Client: My target is a Cro/CI family transcriptional regulator from Comamonadaceae: MKPSALLAYFGSQAAIARTLGCSQPSVNEWFEKDSVPEGRQYQAQLATNGELVADRPADRAAALGLSPGGAAHCLSPSVSEGAHA

My starting binder is this nanobody: EVKLVESGGGLVQPGGSLRLSCAASGSTEIPNRMGWYRQTPGKQRDLVADILKFGFPNYGDSVKGRFTISRDNTKNTVYLQMNSLKPEDTAVYYCYGFFYGFRDYWGQGTQVTVSS

Predicted complex (target, then binder):
């Protein structure tokens, strides 16, 4: 999910920070970068009972401007470490 | 139109208990977050407690361990159980509801007075 989805769900950067147990400056950094750290995305997914969904590894790589792994992507899904990138 | 209706406030002795209720009406949508703020004259409203649609209660530091927030989504109602009340808990308690997309609503407030 994008930071804008967190804001729409929780109502303020302060509410996001309280819920996720992080500082509001950290949350503000996510809005400046238009990106939510992977671990914080899963935390938000749990806190919202799946109403907000963490990005898939391919979607997260695209959001960061990384290739979703073209040829390596075709080799085997089981090679994935569950890692993004 | 969404309305938040509070009940359960009143006068109680120190060490006593009260239970506040707040029902959201006028929408079939369930608020993402519901809770309680309190205000003394001349001060800003302070967070007492809130709770997300599916749980995850959060408390102000001064009420942790004494207050318990819960909600019943089938009734669109939030509850605040206030135990071990102190004179400093005396305030107007406002129900707060936040719906997806920055739509927030406030109750009219209920007075809680903790005094001998």
């Amino acid at each position: 999910m994008k930071p804008s989805a967190l804001l729409a769900y929780f109502g303020s950067q302060a509410a996001i920070a309280r819920t996720l147990g992080c500082s509001q400056p950290s949350v503000n950094e996510w809005f400046e970068k238009d990106s939510v750290p992977e671990g914080r995305q899963y935390q938000a997914q749990l806190a919202t009972n799946g109403e907000l969904v963490a990005d898939r590894p391919a979607d997260r790589a695209a959001a960061l401007g990384l290739s979703p792994g073209g040829a390596a992507h075709c080799l085997s899904p089981s090679v994935s470490e569950g890692a993004h990138a | 139109e969404v309305k938040l209706v509070e009940s359960g406030g009143g006068l109680v002795q120190p060490g006593g208990s009260l239970r506040l209720s707040c029902a959201a009406s006028g929408s079939t949508e369930i608020p993402n977050r519901m809770g309680w703020y309190r205000q003394t004259p001349g001060k800003q409203r302070d967070l007492v407690a809130d709770i997300l649609k599916f749980g995850f209660p959060n408390y102000g530091d001064s009420v942790k361990g004494r207050f318990t927030i819960s909600r019943d989504n089938t009734k669109n109602t939030v509850y605040l159980q206030m135990n071990s009340l102190k004179p400093e808990d005396t305030a107007v308690y406002y129900c707060y509801g936040f719906f997806y997309g920055f739509r927030d609503y406030w109750g009219q407030g209920t007075q809680v007075t903790v005094s001998s």

How does it sit on the target?

Consultant: The complexes are modelled, so every structure and outcome here is a prediction, not a measurement. Numbering runs sequentially along each chain, without an antibody scheme.

The binder's CDR1 and CDR3 loops meet a helix end, from target Leu7 to Gly11. CDR2 reaches target Phe10, Arg18 and the stretch from Ala47 to Glu51. Binder Asp50 and Lys53 form salt bridges with target Arg18 and Glu51, respectively.

Client: Call the best design so far the parent. The first trial combines N32G and N58I. Does that bind better or worse?

Consultant: Binder Asn32 rests against target Tyr9 and hydrogen-bonds to its backbone, while Asn58 touches target Arg18. Predicted binding is far worse. No reliable pose emerges, so the cause is unclear, though glycine has no side chain to take over from Asn32.

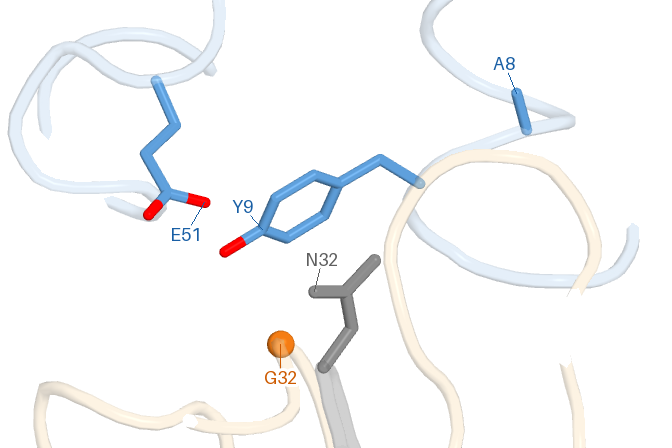
N32G near target Ala8, Tyr9 and Glu51, with the old side chain gray, the new residue orange and the target blue. These views use one predicted model apiece and draw its polar contacts as dashes; the text counts only contacts that most of the models share.

Client: What affinity change is expected from N32F with R33W?

Consultant: Binder Asn32 and Arg33 hydrogen-bond to the backbone of target Tyr9 and Phe10, respectively. A large decrease is expected, with no convincing pose. Two bulky rings together may crowd the helix end.

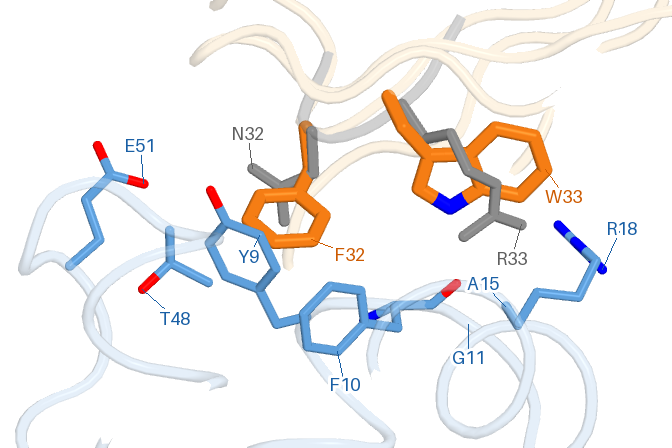
N32F and R33W overlaid on the parent's pose, near target Tyr9, Phe10 and Arg18.

Client: Should F56W be avoided?

Consultant: Binder Phe56 touches target Ala47. No, the mutation boosts predicted binding and is carried forward. Trp56 spans target Thr19, Leu46 and Ala47 and hydrogen-bonds to the Thr19 backbone. Its larger ring and NH donor probably let it bridge two helices.

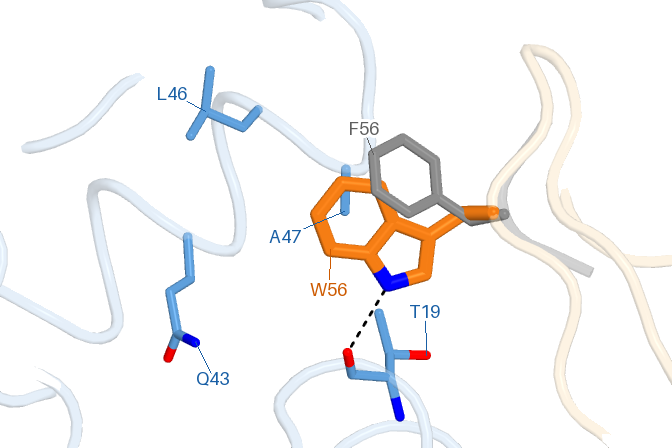
F56W beside target Thr19, Leu46 and Ala47.

Client: What would you expect from W56F with N58D?

Consultant: Binder Trp56 makes that bridge, and Asn58 lies against target Arg18. Expect much weaker binding. Asp58 gains a salt bridge to that arginine, but Phe56 reaches only target Ala47. The new charge pair apparently cannot make up for the tryptophan, and may carry its own cost.

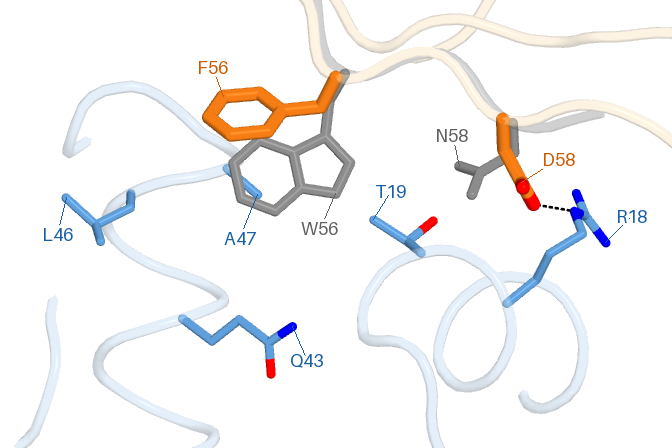
W56F and N58D near target Arg18, Thr19 and Ala47.

Client: Can F98Y out-bind the parent?

Consultant: Binder Phe98 now covers target Ala8 through Gly11. No, it is predicted to fall far short. The variant has no trustworthy pose, so contacts cannot explain this. Perhaps this parent's CDR3 cannot accommodate the added hydroxyl.

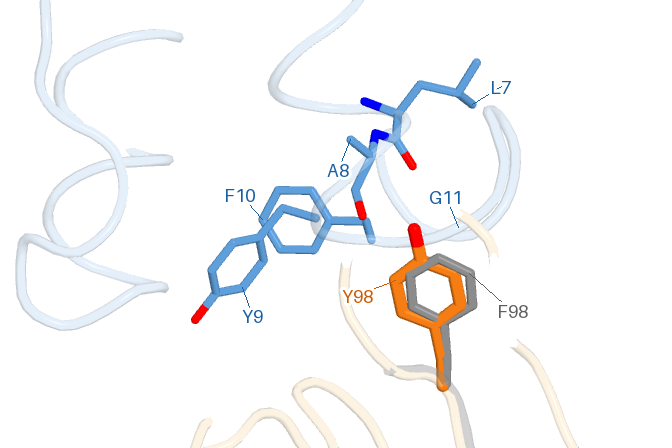
F98Y overlaid on the parent's pose, beside target Leu7 through Gly11.

Client: I'm considering ordering L52H. Is it better or worse than the parent?

Consultant: Binder Leu52 sits against target Phe10 and Ala47. It is far worse in the prediction, and its placement is uncertain. A polar ring probably suits this hydrophobic patch poorly.

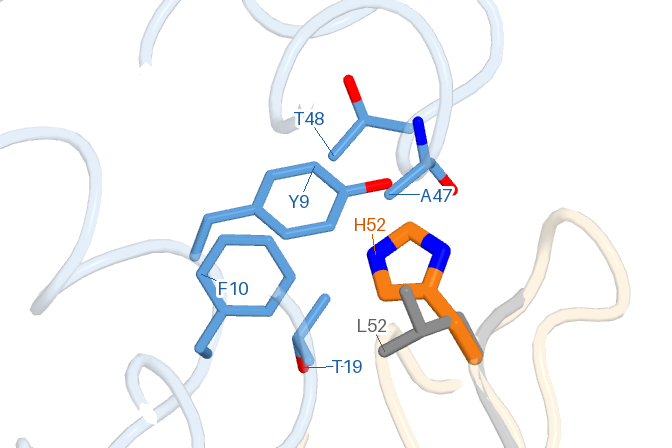
L52H overlaid on the parent's pose, near target Phe10, Thr19 and Ala47.

Client: How is affinity expected to change with N58M and Y100H?

Consultant: Binder Asn58 touches target Arg18, and Tyr100 touches target Ala8 and Tyr9. An increase is expected, making this the new parent. Met58 reaches both target Arg18 and Thr19. His100 has no persistent contact, and target Ala8 loses its packing with binder Phe98 and its hydrogen bond to binder Gly101. Methionine's flexible, nonpolar reach may help, but this trial cannot separate the mutations.

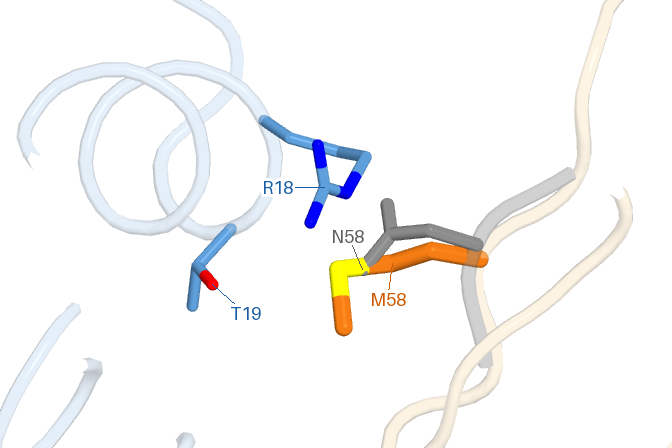
N58M beside target Arg18 and Thr19.

Client: Should I avoid F54N?

Consultant: Binder Phe54 lies against target Asn49 and Glu51. Yes, predicted binding drops sharply. Asn54 hydrogen-bonds to the backbone of target Ala47, but the ring's contacts vanish, and binder Trp56 loses its bond to target Thr19 and its contact with Leu46. The phenylalanine may help position the nearby tryptophan.

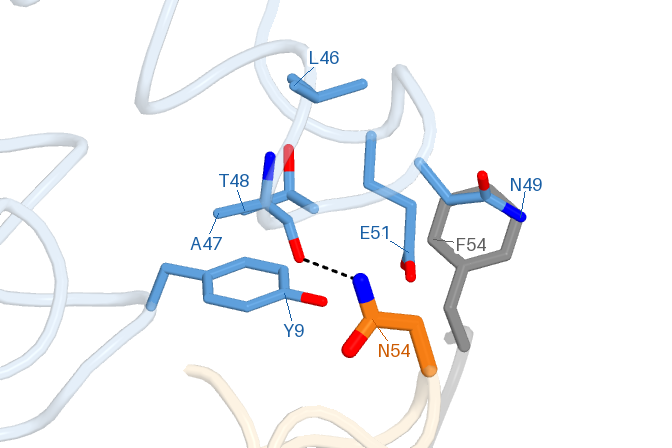
F54N near target Ala47, Asn49 and Glu51.

Client: What would happen with F98Y and F102L together?

Consultant: Binder Phe98 touches target Tyr9 through Gly11, and Phe102 touches target Leu7 and Ala8. Expect stronger binding, so this becomes the parent. Tyr98 hydrogen-bonds to the backbone of target Leu7 and Ala8 while covering Ala8 through Gly11. Leu102 meets target Leu7 and Gly11, His100 settles against target Ala8 and Tyr9, and binder Gly101 regains its backbone bond.

Helix ends expose carbonyls that suit a hydroxyl. Since F98Y alone fared badly earlier, it probably depends on its surroundings, perhaps the smaller residues now at binder positions 100 and 102.

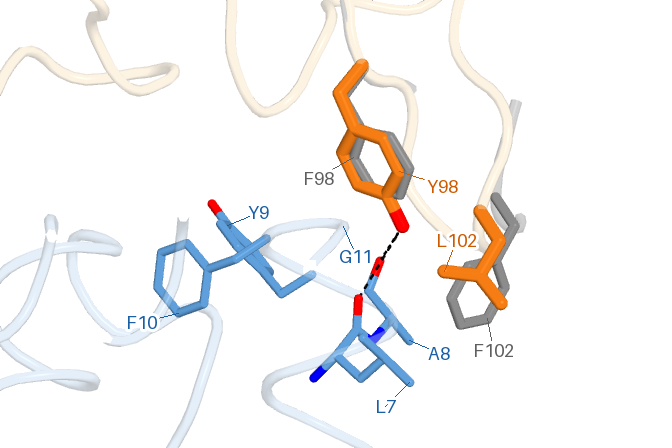
F98Y and F102L beside target Leu7 through Gly11.

Client: If I order D50T with Y98R, do I get better or worse binding?

Consultant: Binder Asp50 pairs with target Arg18, and Tyr98 holds the helix end. Modelled binding is far worse, with no dependable pose. Removing the salt bridge or replacing the ring with a flexible cation could each be responsible.

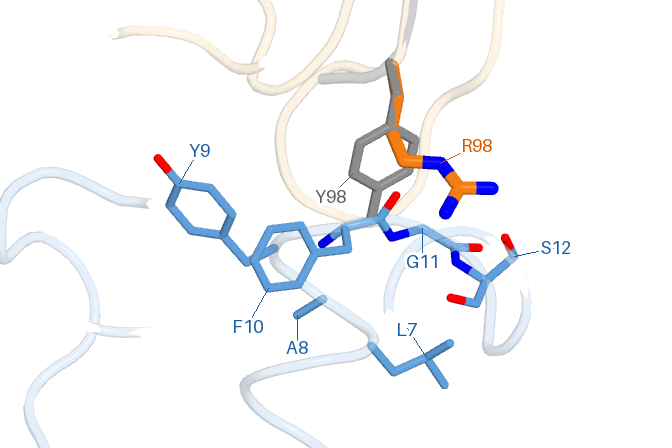
Y98R overlaid on the parent's pose, near target Leu7 through Ser12.

Client: What is the expected affinity change for R33W with M58L?

Consultant: Binder Arg33 bonds to the backbone of target Phe10, touches Ala15 and sits near the like-charged Arg18. Binder Met58 touches target Arg18 and Thr19. A decrease is predicted. Trp33 keeps the backbone bond but loses target Ala15, and neither Leu58 nor Trp56 rests against target Thr19. Lost packing may outweigh any relief from charge repulsion.

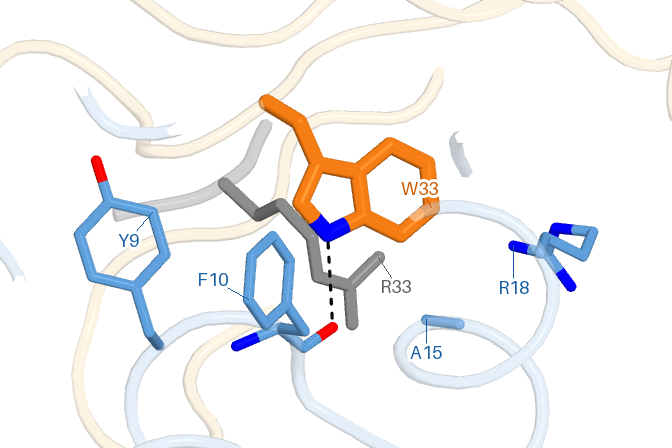
R33W near target Phe10, Ala15 and Arg18.

Client: Is H100Y one to avoid?

Consultant: Binder His100 touches target Ala8 and Tyr9. Yes, computed binding drops steeply. Tyr100 touches the same residues, so its own contacts don't explain the drop. However, binder Tyr98 loses its bond to target Leu7, and Lys53 its packing against target Glu51. The larger ring may shift how the binder sits.

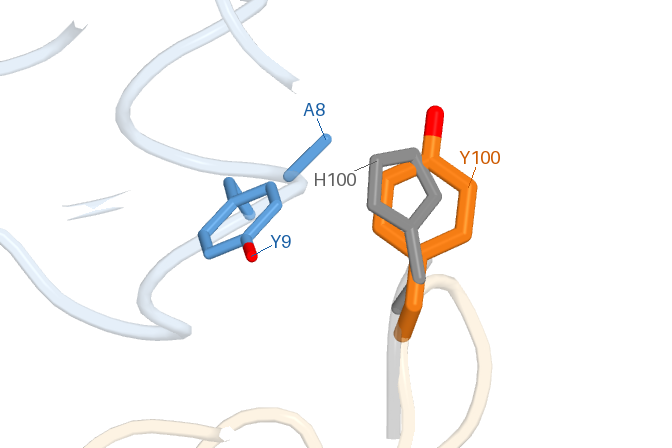
H100Y beside target Ala8 and Tyr9.

Client: What would you expect if D50E and L102Y were tested together?

Consultant: Binder Asp50 pairs with target Arg18, and Leu102 touches target Leu7 and Gly11. Expect roughly unchanged binding, so the parent stays. Glu50 preserves the salt bridge. Tyr102 lies against target Leu7 and Ala8 and bonds to the latter's backbone, while Tyr98 loses its bond to target Leu7. The gain and loss may cancel.

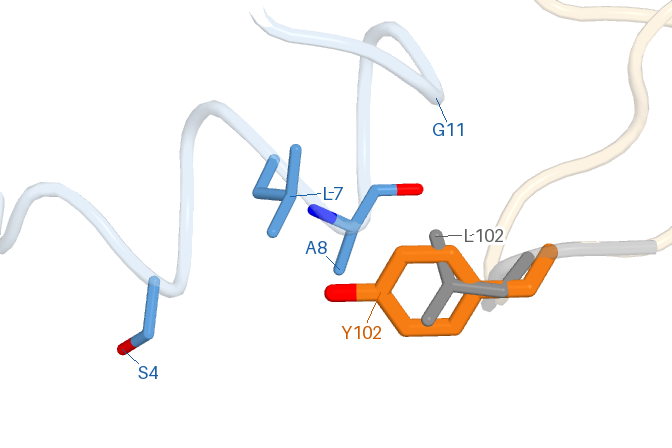
L102Y near target Leu7, Ala8 and Gly11.

Client: Can F54N, made in this parent, out-bind it?

Consultant: Binder Phe54 here touches target Thr48, Asn49 and Glu51. No, the prediction falls far short. Asn54 again bonds to the backbone of target Ala47, while Trp56 loses hold of target Thr19. Seeing this in different parents suggests that the hydrogen bond is a poor substitute for the ring's packing.

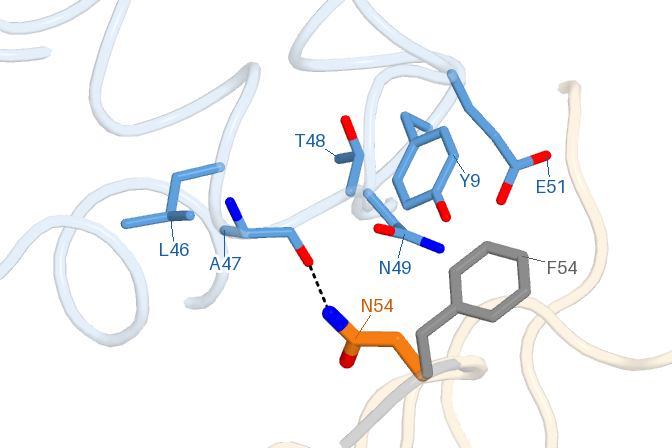
F54N beside target Ala47, Thr48, Asn49 and Glu51.

Client: I'm weighing an order for W56F alone. Better or worse?

Consultant: Binder Trp56 spans target Thr19, Leu46 and Ala47. Worse; predicted binding drops. Phe56 still touches target Thr19 and Ala47 but loses Leu46 and the backbone hydrogen bond, which supports a role for tryptophan's size and NH.

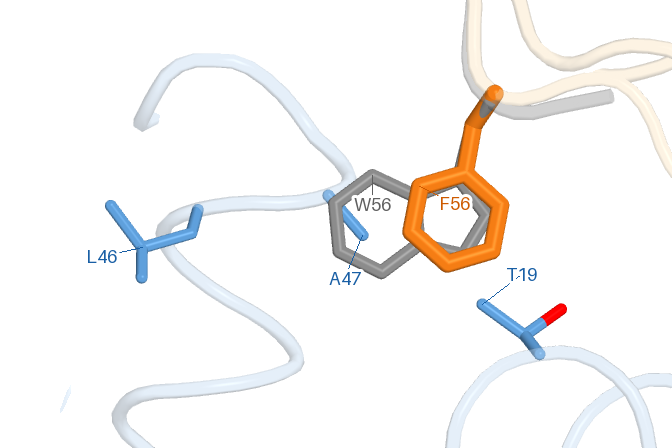
W56F beside target Thr19, Leu46 and Ala47.

Client: What affinity change should I expect from L52V with Y98T?

Consultant: Binder Leu52 touches target Phe10 and Ala47, and Tyr98 engages target Leu7 through Gly11. Expect a large decrease. No clear pose emerges, but both replacements are shorter and may leave gaps around target Phe10.

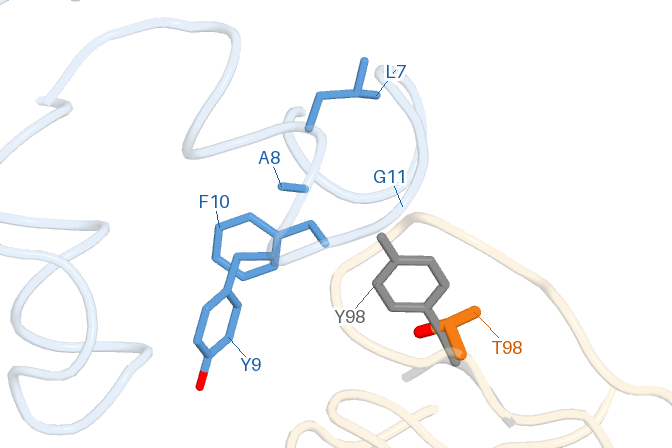
Y98T overlaid on the parent's pose, beside target Leu7 through Gly11.

Client: Should M58F with Y98N be avoided?

Consultant: Binder Met58 lies along target Arg18 and Thr19, and Tyr98 covers the helix end. Yes, predicted binding falls heavily, and the pose is unresolved. A rigid ring at 58 might fit poorly, or asparagine at 98 might cover too little surface.

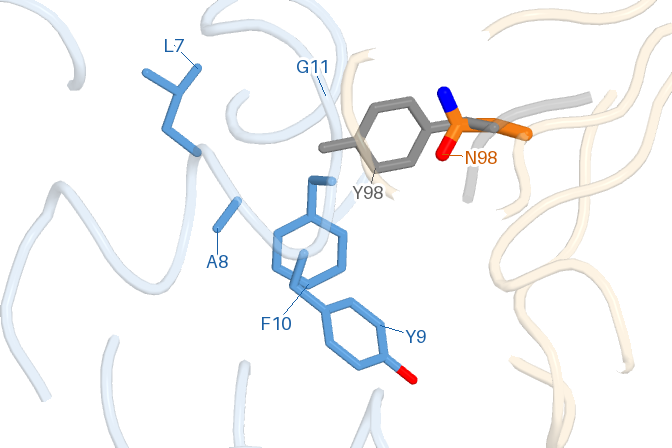
Y98N near target Leu7 through Gly11.

Client: Can Y98F out-bind the parent?

Consultant: Binder Tyr98 bonds to the backbone of target Leu7 and Ala8. No, it is predicted to fall short. Phe98 keeps the ring contacts but loses those bonds, while binder His100 loses its packing and Gly101 its backbone bond. In this parent, the hydroxyl appears to anchor CDR3.

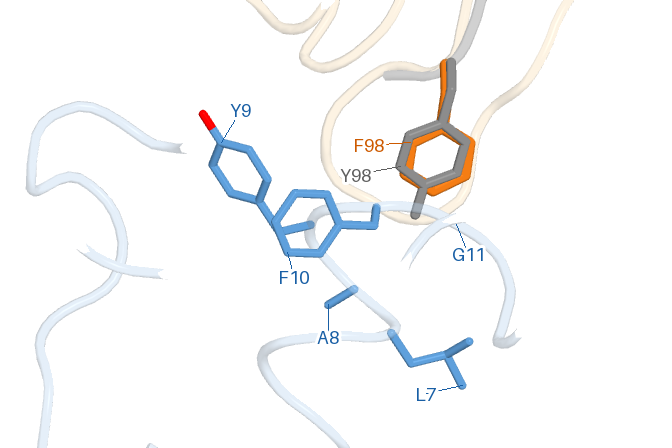
Y98F beside target Leu7 through Gly11.

Client: Which design comes out best overall?

Consultant: The one carrying F56W, N58M, F98Y, Y100H and F102L, predicted to bind far better than the start: EVKLVESGGGLVQPGGSLRLSCAASGSTEIPNRMGWYRQTPGKQRDLVADILKFGWPMYGDSVKGRFTISRDNTKNTVYLQMNSLKPEDTAVYYCYGYFHGLRDYWGQGTQVTVSS

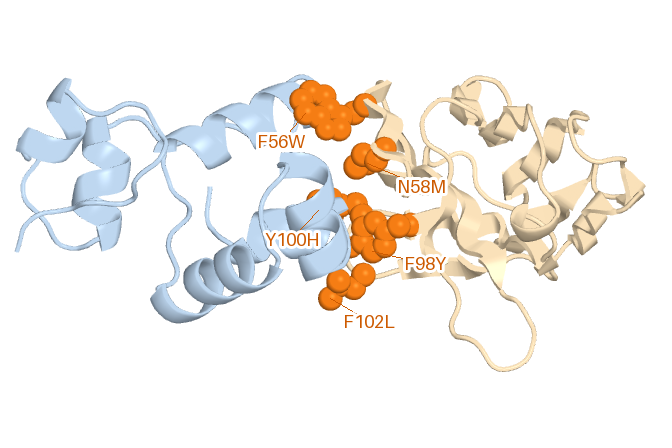
The final complex, with the target pale blue, the binder pale orange and side chains that differ from the start as orange spheres.

Client: So what does this target want from a binder?

Consultant: In CDR2, the predictions favor broad packing: Leu52 against target Phe10 and Ala47, Phe54 against target Thr48, Asn49 and Glu51, and Trp56 bridging target Thr19 to Leu46 and Ala47. Beside target Arg18, they accept either acid at binder position 50 and lean toward flexible Met58, though neither position is varied alone.

At the target's helix end, they favor binder Tyr98 bonding to the backbone, accompanied by His100. Position 102 seems more tolerant, taking leucine or, alongside Glu50, tyrosine. The favored design also keeps binder Asn32 and Arg33 bonded to the target backbone and Lys53 paired with target Glu51.

They disfavor histidine at 52, asparagine at 54, phenylalanine at 56, Tyr100 alongside Tyr98, and every combination tried that removes the aromatic ring at 98. An added hydrogen bond or salt bridge does not improve predicted binding here when it comes with lost aromatic packing in CDR2.